Q: How does a nanobody grip a site where greasy helical side chains lie beside aspartate-rich loops and scattered positive charges? The target is a co-chaperone DjlA N-terminal domain-containing protein.

Target: MALWDRIKESAQAMQSQLEAKKNDLKSGAFRDASMAMCALVAAADGNIDPEERRKVAQLIATNEVLQNFPADDLRARFEANCDKLTADFDFGKVSILQEVAKAKKKPAEARAVIQIGIVIGGADGDFDKDEQAVVREACYTLGLPPHEFDL

Starting nanobody: QVQLQESGGGLVQAGGSLRLSCTTSGFTFSSYILSWFRQAPGEEREFVGAILASDDATDYADSVKGRFTISRDNAKNTFYLQMNSLKTEDTAVYYCAAGGMYSKDYEKAEEYDYWGQGTQVTVSS

Folding the sequences together gives this model.
Amino acid sequence: MALWDRIKESAQAMQSQLEAKKNDLKSGAFRDASMAMCALVAAADGNIDPEERRKVAQLIATNEVLQNFPADDLRARFEANCDKLTADFDFGKVSILQEVAKAKKKPAEARAVIQIGIVIGGADGDFDKDEQAVVREACYTLGLPPHEFDL
Amino acid sequence: QVQLQESGGGLVQAGGSLRLSCTTSGFTFSSYILSWFRQAPGEEREFVGAILASDDATDYADSVKGRFTISRDNAKNTFYLQMNSLKTEDTAVYYCAAGGMYSKDYEKAEEYDYWGQGTQVTVSS
Repeated sequence: MALWDRIKESAQAMQSQLEAKKNDLKSGAFRDASMAMCALVAAADGNIDPEERRKVAQLIATNEVLQNFPADDLRARFEANCDKLTADFDFGKVSILQEVAKAKKKPAEARAVIQIGIVIGGADGDFDKDEQAVVREACYTLGLPPHEFDL
Repeated sequence: QVQLQESGGGLVQAGGSLRLSCTTSGFTFSSYILSWFRQAPGEEREFVGAILASDDATDYADSVKGRFTISRDNAKNTFYLQMNSLKTEDTAVYYCAAGGMYSKDYEKAEEYDYWGQGTQVTVSS
């Protein structure tokens, strides 16, 4: 099996696991943590370019789990998180990780937030080392071992 | 802490074979892409090949396909580079590396977090 095809299968498995738990993923904490996760991935190299914003907009529009929430509300929350990261990356990142931590209380939500991060990072097959590092950091914030997610 | 250490380098005649080993410690073996790179004097590090730590999925640089094989022994936390039909242009310092599983750019050295110290392979004519 080609190495890249196996990598894609791991990312696709994360989306399938999310979809299996869709009905458990409707809280405001999960909503907020997911949009924070998306902003962290979009800003993983310290900048947020139009391509990264487009990836998140596509995820919001098409992802079955995120369709539990109004799309305009998700976009507004994502952009507010991006604004904090753009204004001051170091202090903004602390704030955004606190938003991620909202999902810590419920293990199913915490796992799903990490899976959202992997899905957005791997959506076009370009989940680079910097993006993986921020999702790994989110794992630690949520008290989850990164190896459970192939991170 | 994560550590990688190469062994098995040396001098070999063209057409010969050599097996390199990379012993790993300090991480869960199943969560990584494990790769070999090489660097000839005056050149950048060049991708040789990669294997997933979790299964036998592999990829190789065109220059070594059919001559080199990567394998793993998870019980020993070790992966290997079997080099056959060696050519003088294979002369280089060989490095093992480990990086995150999801990287599309696994052929690029900058995508790897952890590196060994390198082992010299010299192929004489």

A: It has to cover nonpolar surface while finding partners for any polar groups it buries. All structures and binding effects here come from prediction, not from laboratory measurement.

Q: Numbering each chain sequentially, does the nanobody edit pair Y32R+M101R improve or worsen binding?

A: It improves predicted binding and becomes the baseline. In CDR3, M101 rests against target D150. Arginine keeps that contact, hydrogen-bonds to target S10 and adds a backbone bond to target Q132. Binder Y102 trades its bond to target S10 for a backbone bond to Q132. In CDR1, Y32 has no steady partner, while R32 sits near the similarly charged target R136. R101 looks the likelier contributor, but the edits are not separated.

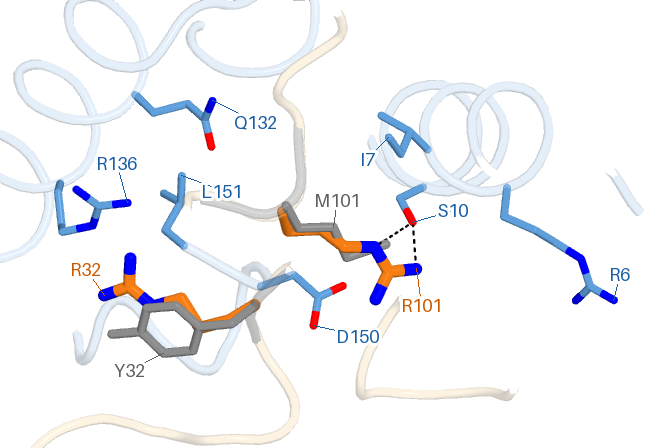
M101R+Y32R near target R6, S10, Q132, R136 and D150, with old side chains gray, new ones orange and target residues blue. Here and below, any dashes link polar atoms that lie close in one sampled model; the description keeps to bonds found in a majority of the models.

Q: Is it correct that S103T+Y112Q outperforms the baseline?

A: No, predicted performance is on par, so the baseline stays. Threonine preserves serine's hydroxyl and its hydrogen bond to target Q132. Binder Q112 gains a backbone bond to target K129, but binder D113 loses its salt bridge to that lysine, perhaps an even trade.

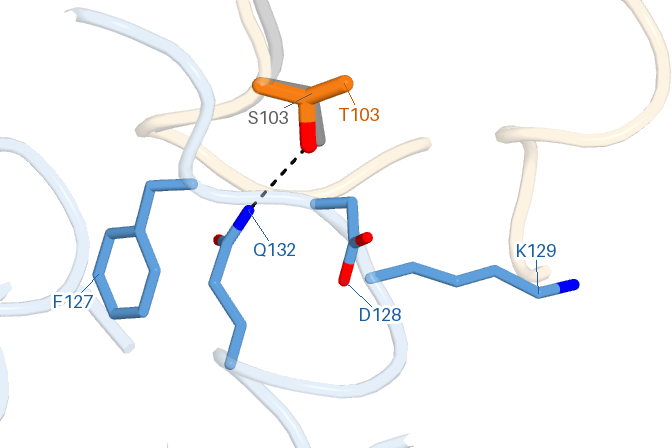
S103T beside target F127, D128, K129 and Q132.

Q: Would dropping R101G+E111Y from the panel mean missing a better binder?

A: No, drop it; predicted binding declines sharply. Glycine makes backbone bonds to target Q132 and D150 but has no side chain to reach S10. Binder E111 lies against target D128 and bonds to the K129 backbone, whereas tyrosine only grazes K129 and Q132. Either loss could matter.

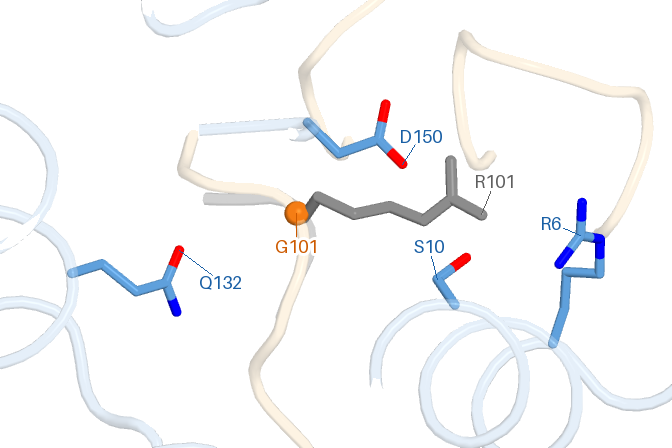
R101G beside target R6, S10, Q132 and D150.

Q: Is binding gained or reduced with D55L+Y102F?

A: Greatly reduced in the prediction, so neither edit stays. In the baseline, CDR2's D55 forms a salt bridge with target R6. Binder Y102 nestles among target A11, I118, F127 and L151 and hydrogen-bonds to the F149 backbone. The edits remove a charge and a hydroxyl, both plausibly useful, but the variant cannot be placed reliably, so its contacts are unknown.

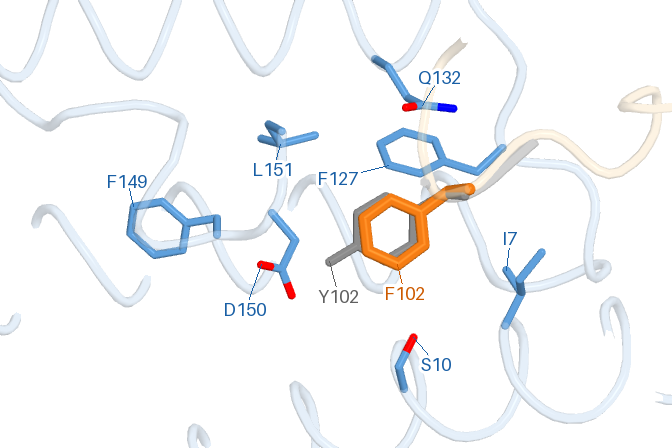
Y102F with target I7, S10, F127, F149 and L151.

Q: Does D105H+E111Q improve or worsen binding?

A: Neither; it looks neutral in the model, and the baseline holds. Histidine removes a negative charge beside target D126 but hardly engages it. Glutamine keeps glutamate's contacts with target D128 and the K129 backbone. Any relief may be offset as binder S103 and D113 lose their links to target Q132 and K129.

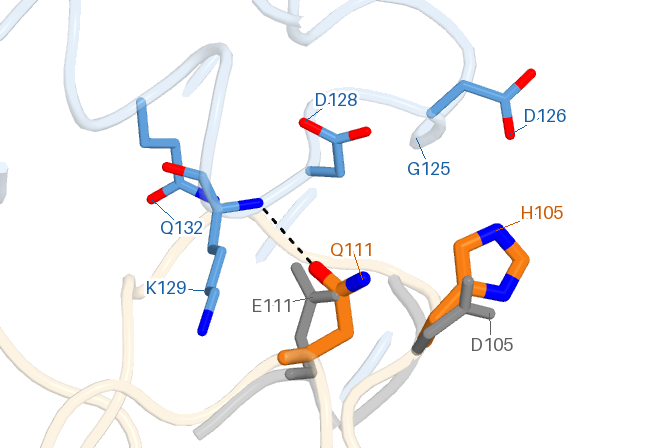
D105H+E111Q near target D126, D128 and K129.

Q: Does S103T+D105H+E111Q outperform the baseline?

A: Yes, it is predicted to, and all three edits carry forward. T103 gives up serine's bond to target Q132 and brushes I7, G125 and F127. H105 now hydrogen-bonds to target D126, Q111 holds the target K129 backbone, and binder K104 gains bonds to the backbone of target D124 and G125. Only S103T distinguishes this from the previous step, so its extra methyl may help seat the loop in this combination.

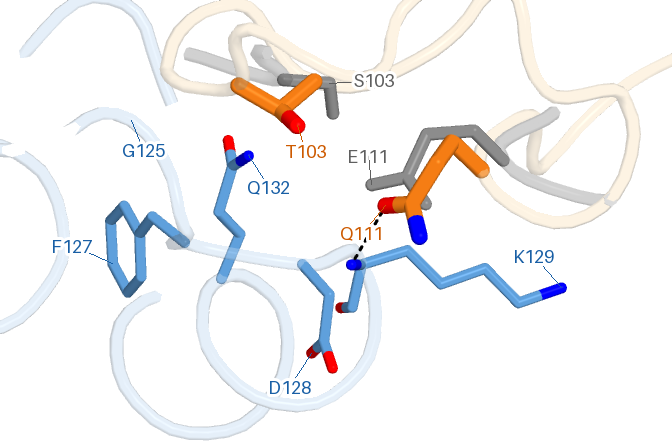
S103T+E111Q near target G125, F127, D128, K129 and Q132.

Q: If I skip D59S+Y102K+Q111E, do I miss a better binder?

A: No, skip it; expected binding falls steeply, and no dependable pose emerges. Baseline D59 touches target M1 and L3, and Q111E restores a charge near target D128. Lysine at 102 would put a charge into the largely nonpolar pocket that tyrosine fills. That is a reasonable suspect, though not an isolated one.

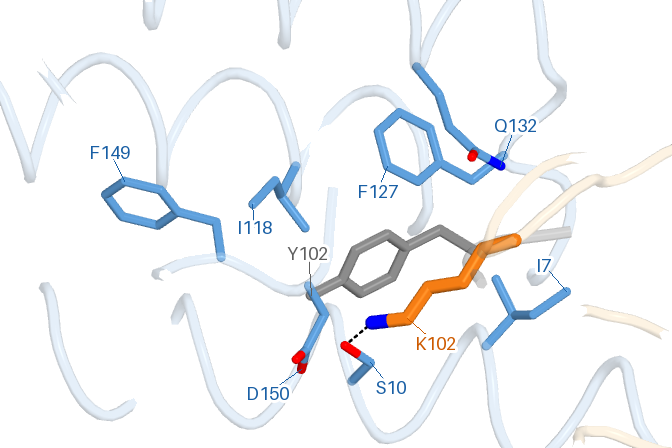
Y102K with target I7, I118, F127 and F149.

Q: Is binding gained or reduced with T103S+H105R+Q111Y?

A: Much reduced, by prediction, so the baseline stands. S103 makes only light contacts, and R105 turns histidine's hydrogen bond with target D126 into a salt bridge. Y111 still meets target D128 but loses the K129 backbone bond. A new salt bridge evidently need not improve the whole design.

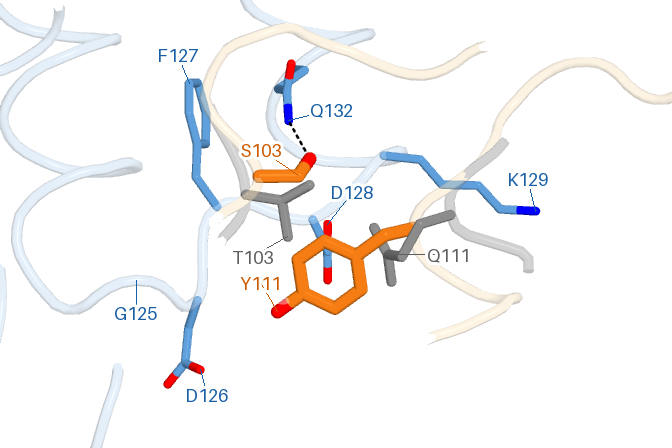
T103S+Q111Y near target D126, F127, D128 and K129.

Q: Can you tell me whether D55S+H105G improves or worsens binding?

A: It worsens modelled binding greatly and is set aside. The smaller residues lose the salt bridge to target R6 and the hydrogen bond to target D126. Binder K104 also lets go of the target backbone at D124 and G125, possibly because glycine loosens CDR3.

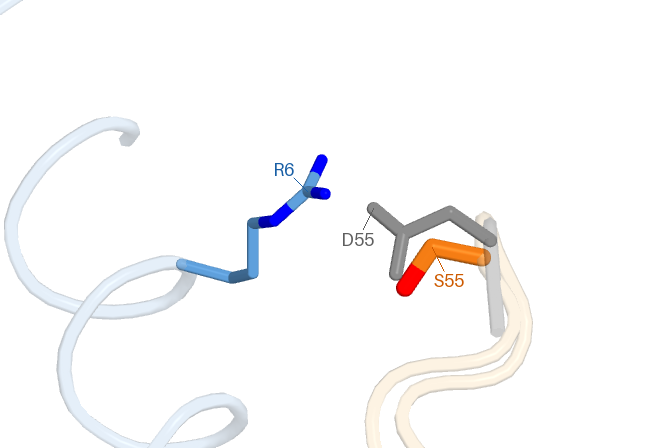
D55S beside target R6.

Q: Is it fair to say D55W+Y106W+Q111H beats the baseline?

A: No, it is predicted to underperform badly and is discarded. W55 leans on target R6 but cannot pair with its charge. At binder position 106, tryptophan keeps target L3 and I7 and exchanges M1 for W4. H111 loses glutamine's bond to the target K129 backbone. Aromatic bulk seems not to compensate for the lost polar links.

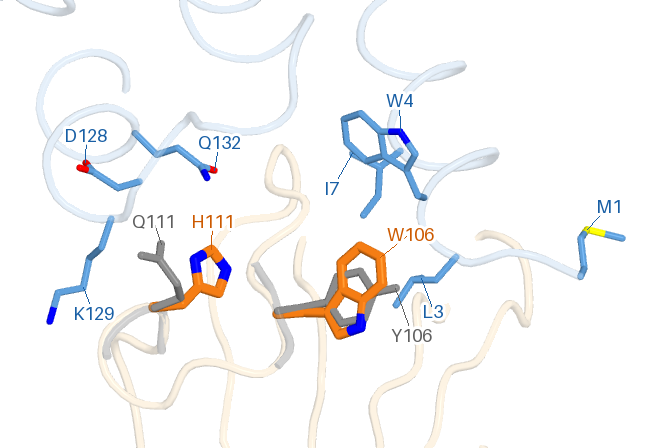
Y106W+Q111H near target L3, W4, I7, D128 and K129.

Q: Would leaving out S31R+Y102W+Y106V cost me a better binder?

A: No, leave it out; computed binding is far weaker. R31 adds a salt bridge to target D150, which serine only touches, and W102 keeps tyrosine's partners while reaching target I7 and M14. However, V106 merely skims target L3, where tyrosine covers M1, L3 and I7. That lost cover, or strain from the larger ring at 102, may outweigh the gains.

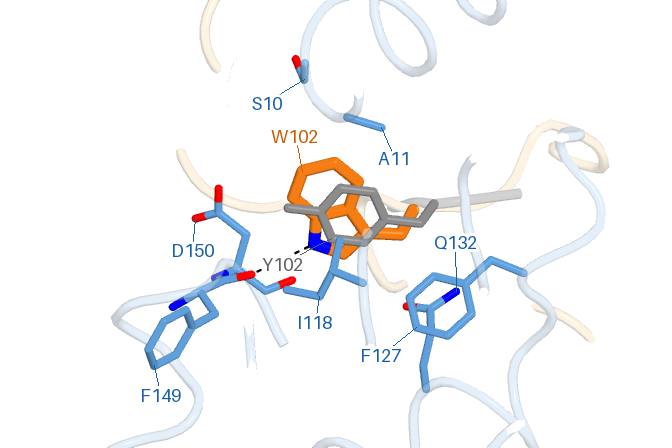
Y102W among target S10, A11, I118, F127 and F149.

Q: Does L52S+K104R+Y106F gain or lose binding?

A: It loses a great deal in the prediction and is not kept. Serine gives up most of leucine's packing against target L3 and R6. R104 stays against target W4 and G125 but lacks lysine's bonds to D124, G125 and D126, suggesting that charge alone is insufficient. F106 retains target L3 and I7 but not M1.

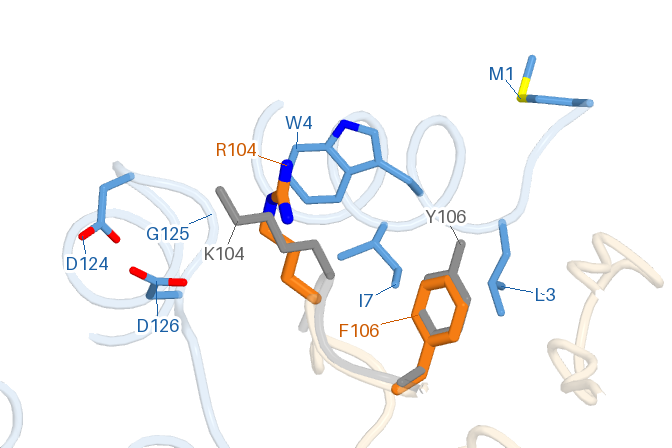
K104R+Y106F near target L3, W4, I7, D124, G125 and D126.

Q: Does E107F+Y112Q improve or worsen binding?

A: Neither; the prediction is about level, leaving the baseline unchanged. Neither residue at 107 has a lasting target contact. Q112 gains a backbone bond to target K129 as binder E110 loses one, and binder Y102 parts from target Q132.

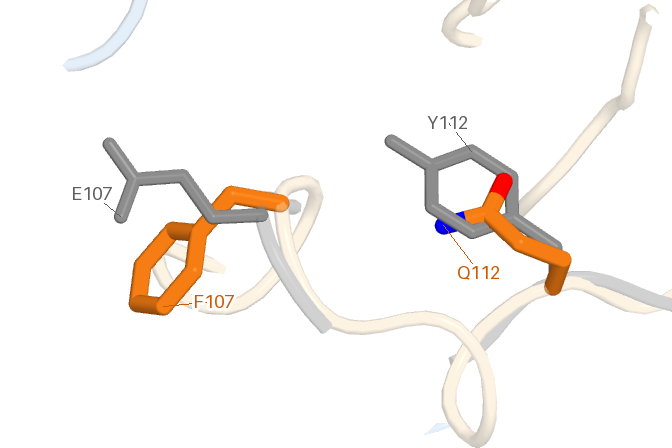
E107F+Y112Q, with no target residue near enough to draw.

Q: Does S31D+A50L+Q111N outperform the baseline?

A: No, its predicted binding is far poorer, so it is dropped. L50 meets target L3 more fully than alanine does, but D31 puts a negative charge against target D150. N111, one carbon shorter than glutamine, loses target D128 and K129. Repulsion and lost reach are both plausible causes.

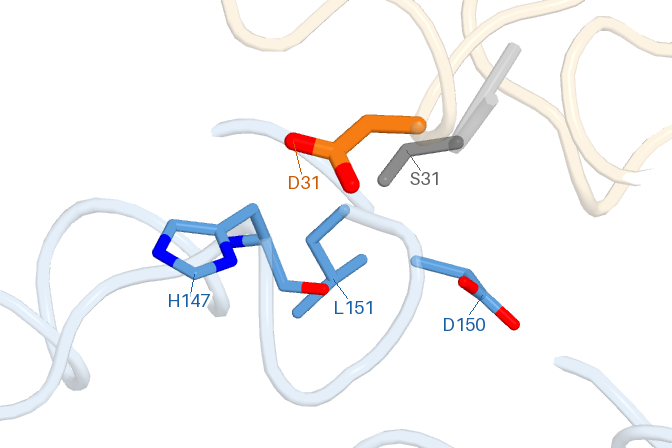
S31D beside target H147, D150 and L151.

Q: Would dropping I33V+A53G+Y112Q mean missing a better binder?

A: Yes, keep it; it is predicted to bind better and becomes the baseline. V33 touches target I7 more lightly than isoleucine, position 53 still has no steady partner, and Q112 grazes target K129 as tyrosine does. Binder Y102 and K104 even lose bonds to target Q132 and D124. The contacts do not explain this gain.

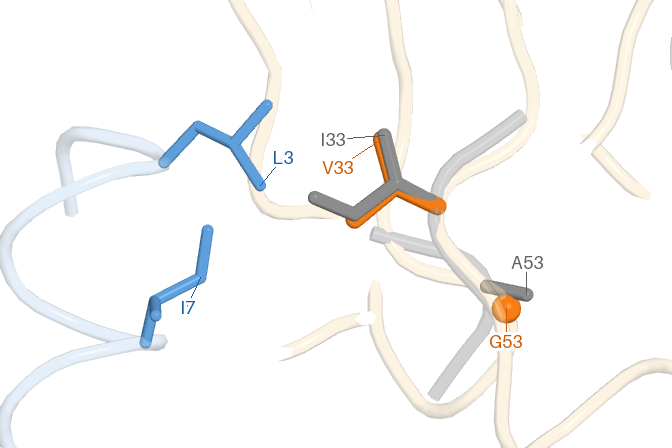
I33V+A53G near target L3 and I7.

Q: Which design is best overall?

A: This baseline, carrying Y32R+I33V+A53G+M101R+S103T+D105H+E111Q+Y112Q. It is predicted to bind far better than the start, with a confidently modelled interface.

Final nanobody: QVQLQESGGGLVQAGGSLRLSCTTSGFTFSSRVLSWFRQAPGEEREFVGAILGSDDATDYADSVKGRFTISRDNAKNTFYLQMNSLKTEDTAVYYCAAGGRYTKHYEKAEQQDYWGQGTQVTVSS

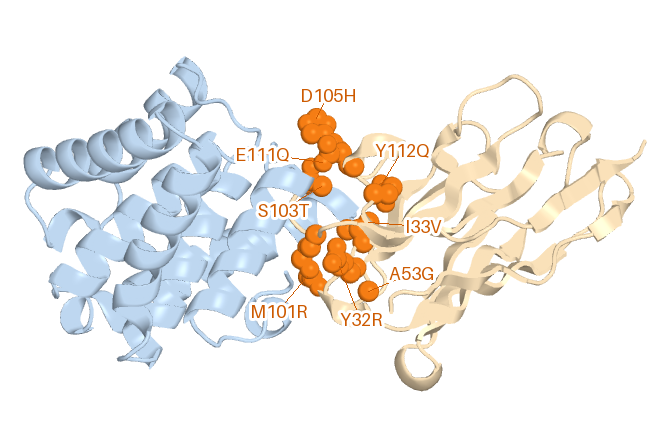
The final complex, with the target pale blue, the binder pale orange and side chains differing from the start as orange spheres.

Q: What does this target want from a binder?

A: The predictions favor an interface led by CDR3: tyrosine at 102 between target I118 and F127, with tyrosine at 106 and CDR2's leucine at 52 covering the helix around target L3. Around that core they favor matched polar partners: binder R101 with target S10 and D150, K104 and H105 with target D126, and D55 with target R6. Glutamine at 111 reaches the target K129 backbone, and threonine suits 103 alongside H105 and Q111.

They disfavor variants that replace Y102, shrink 52 or 106, remove the charge at 55, put glycine at 101 or 105, add an acid at 31, or make 111 shorter or aromatic. Because those edits come in groups, each individual warning remains an inference.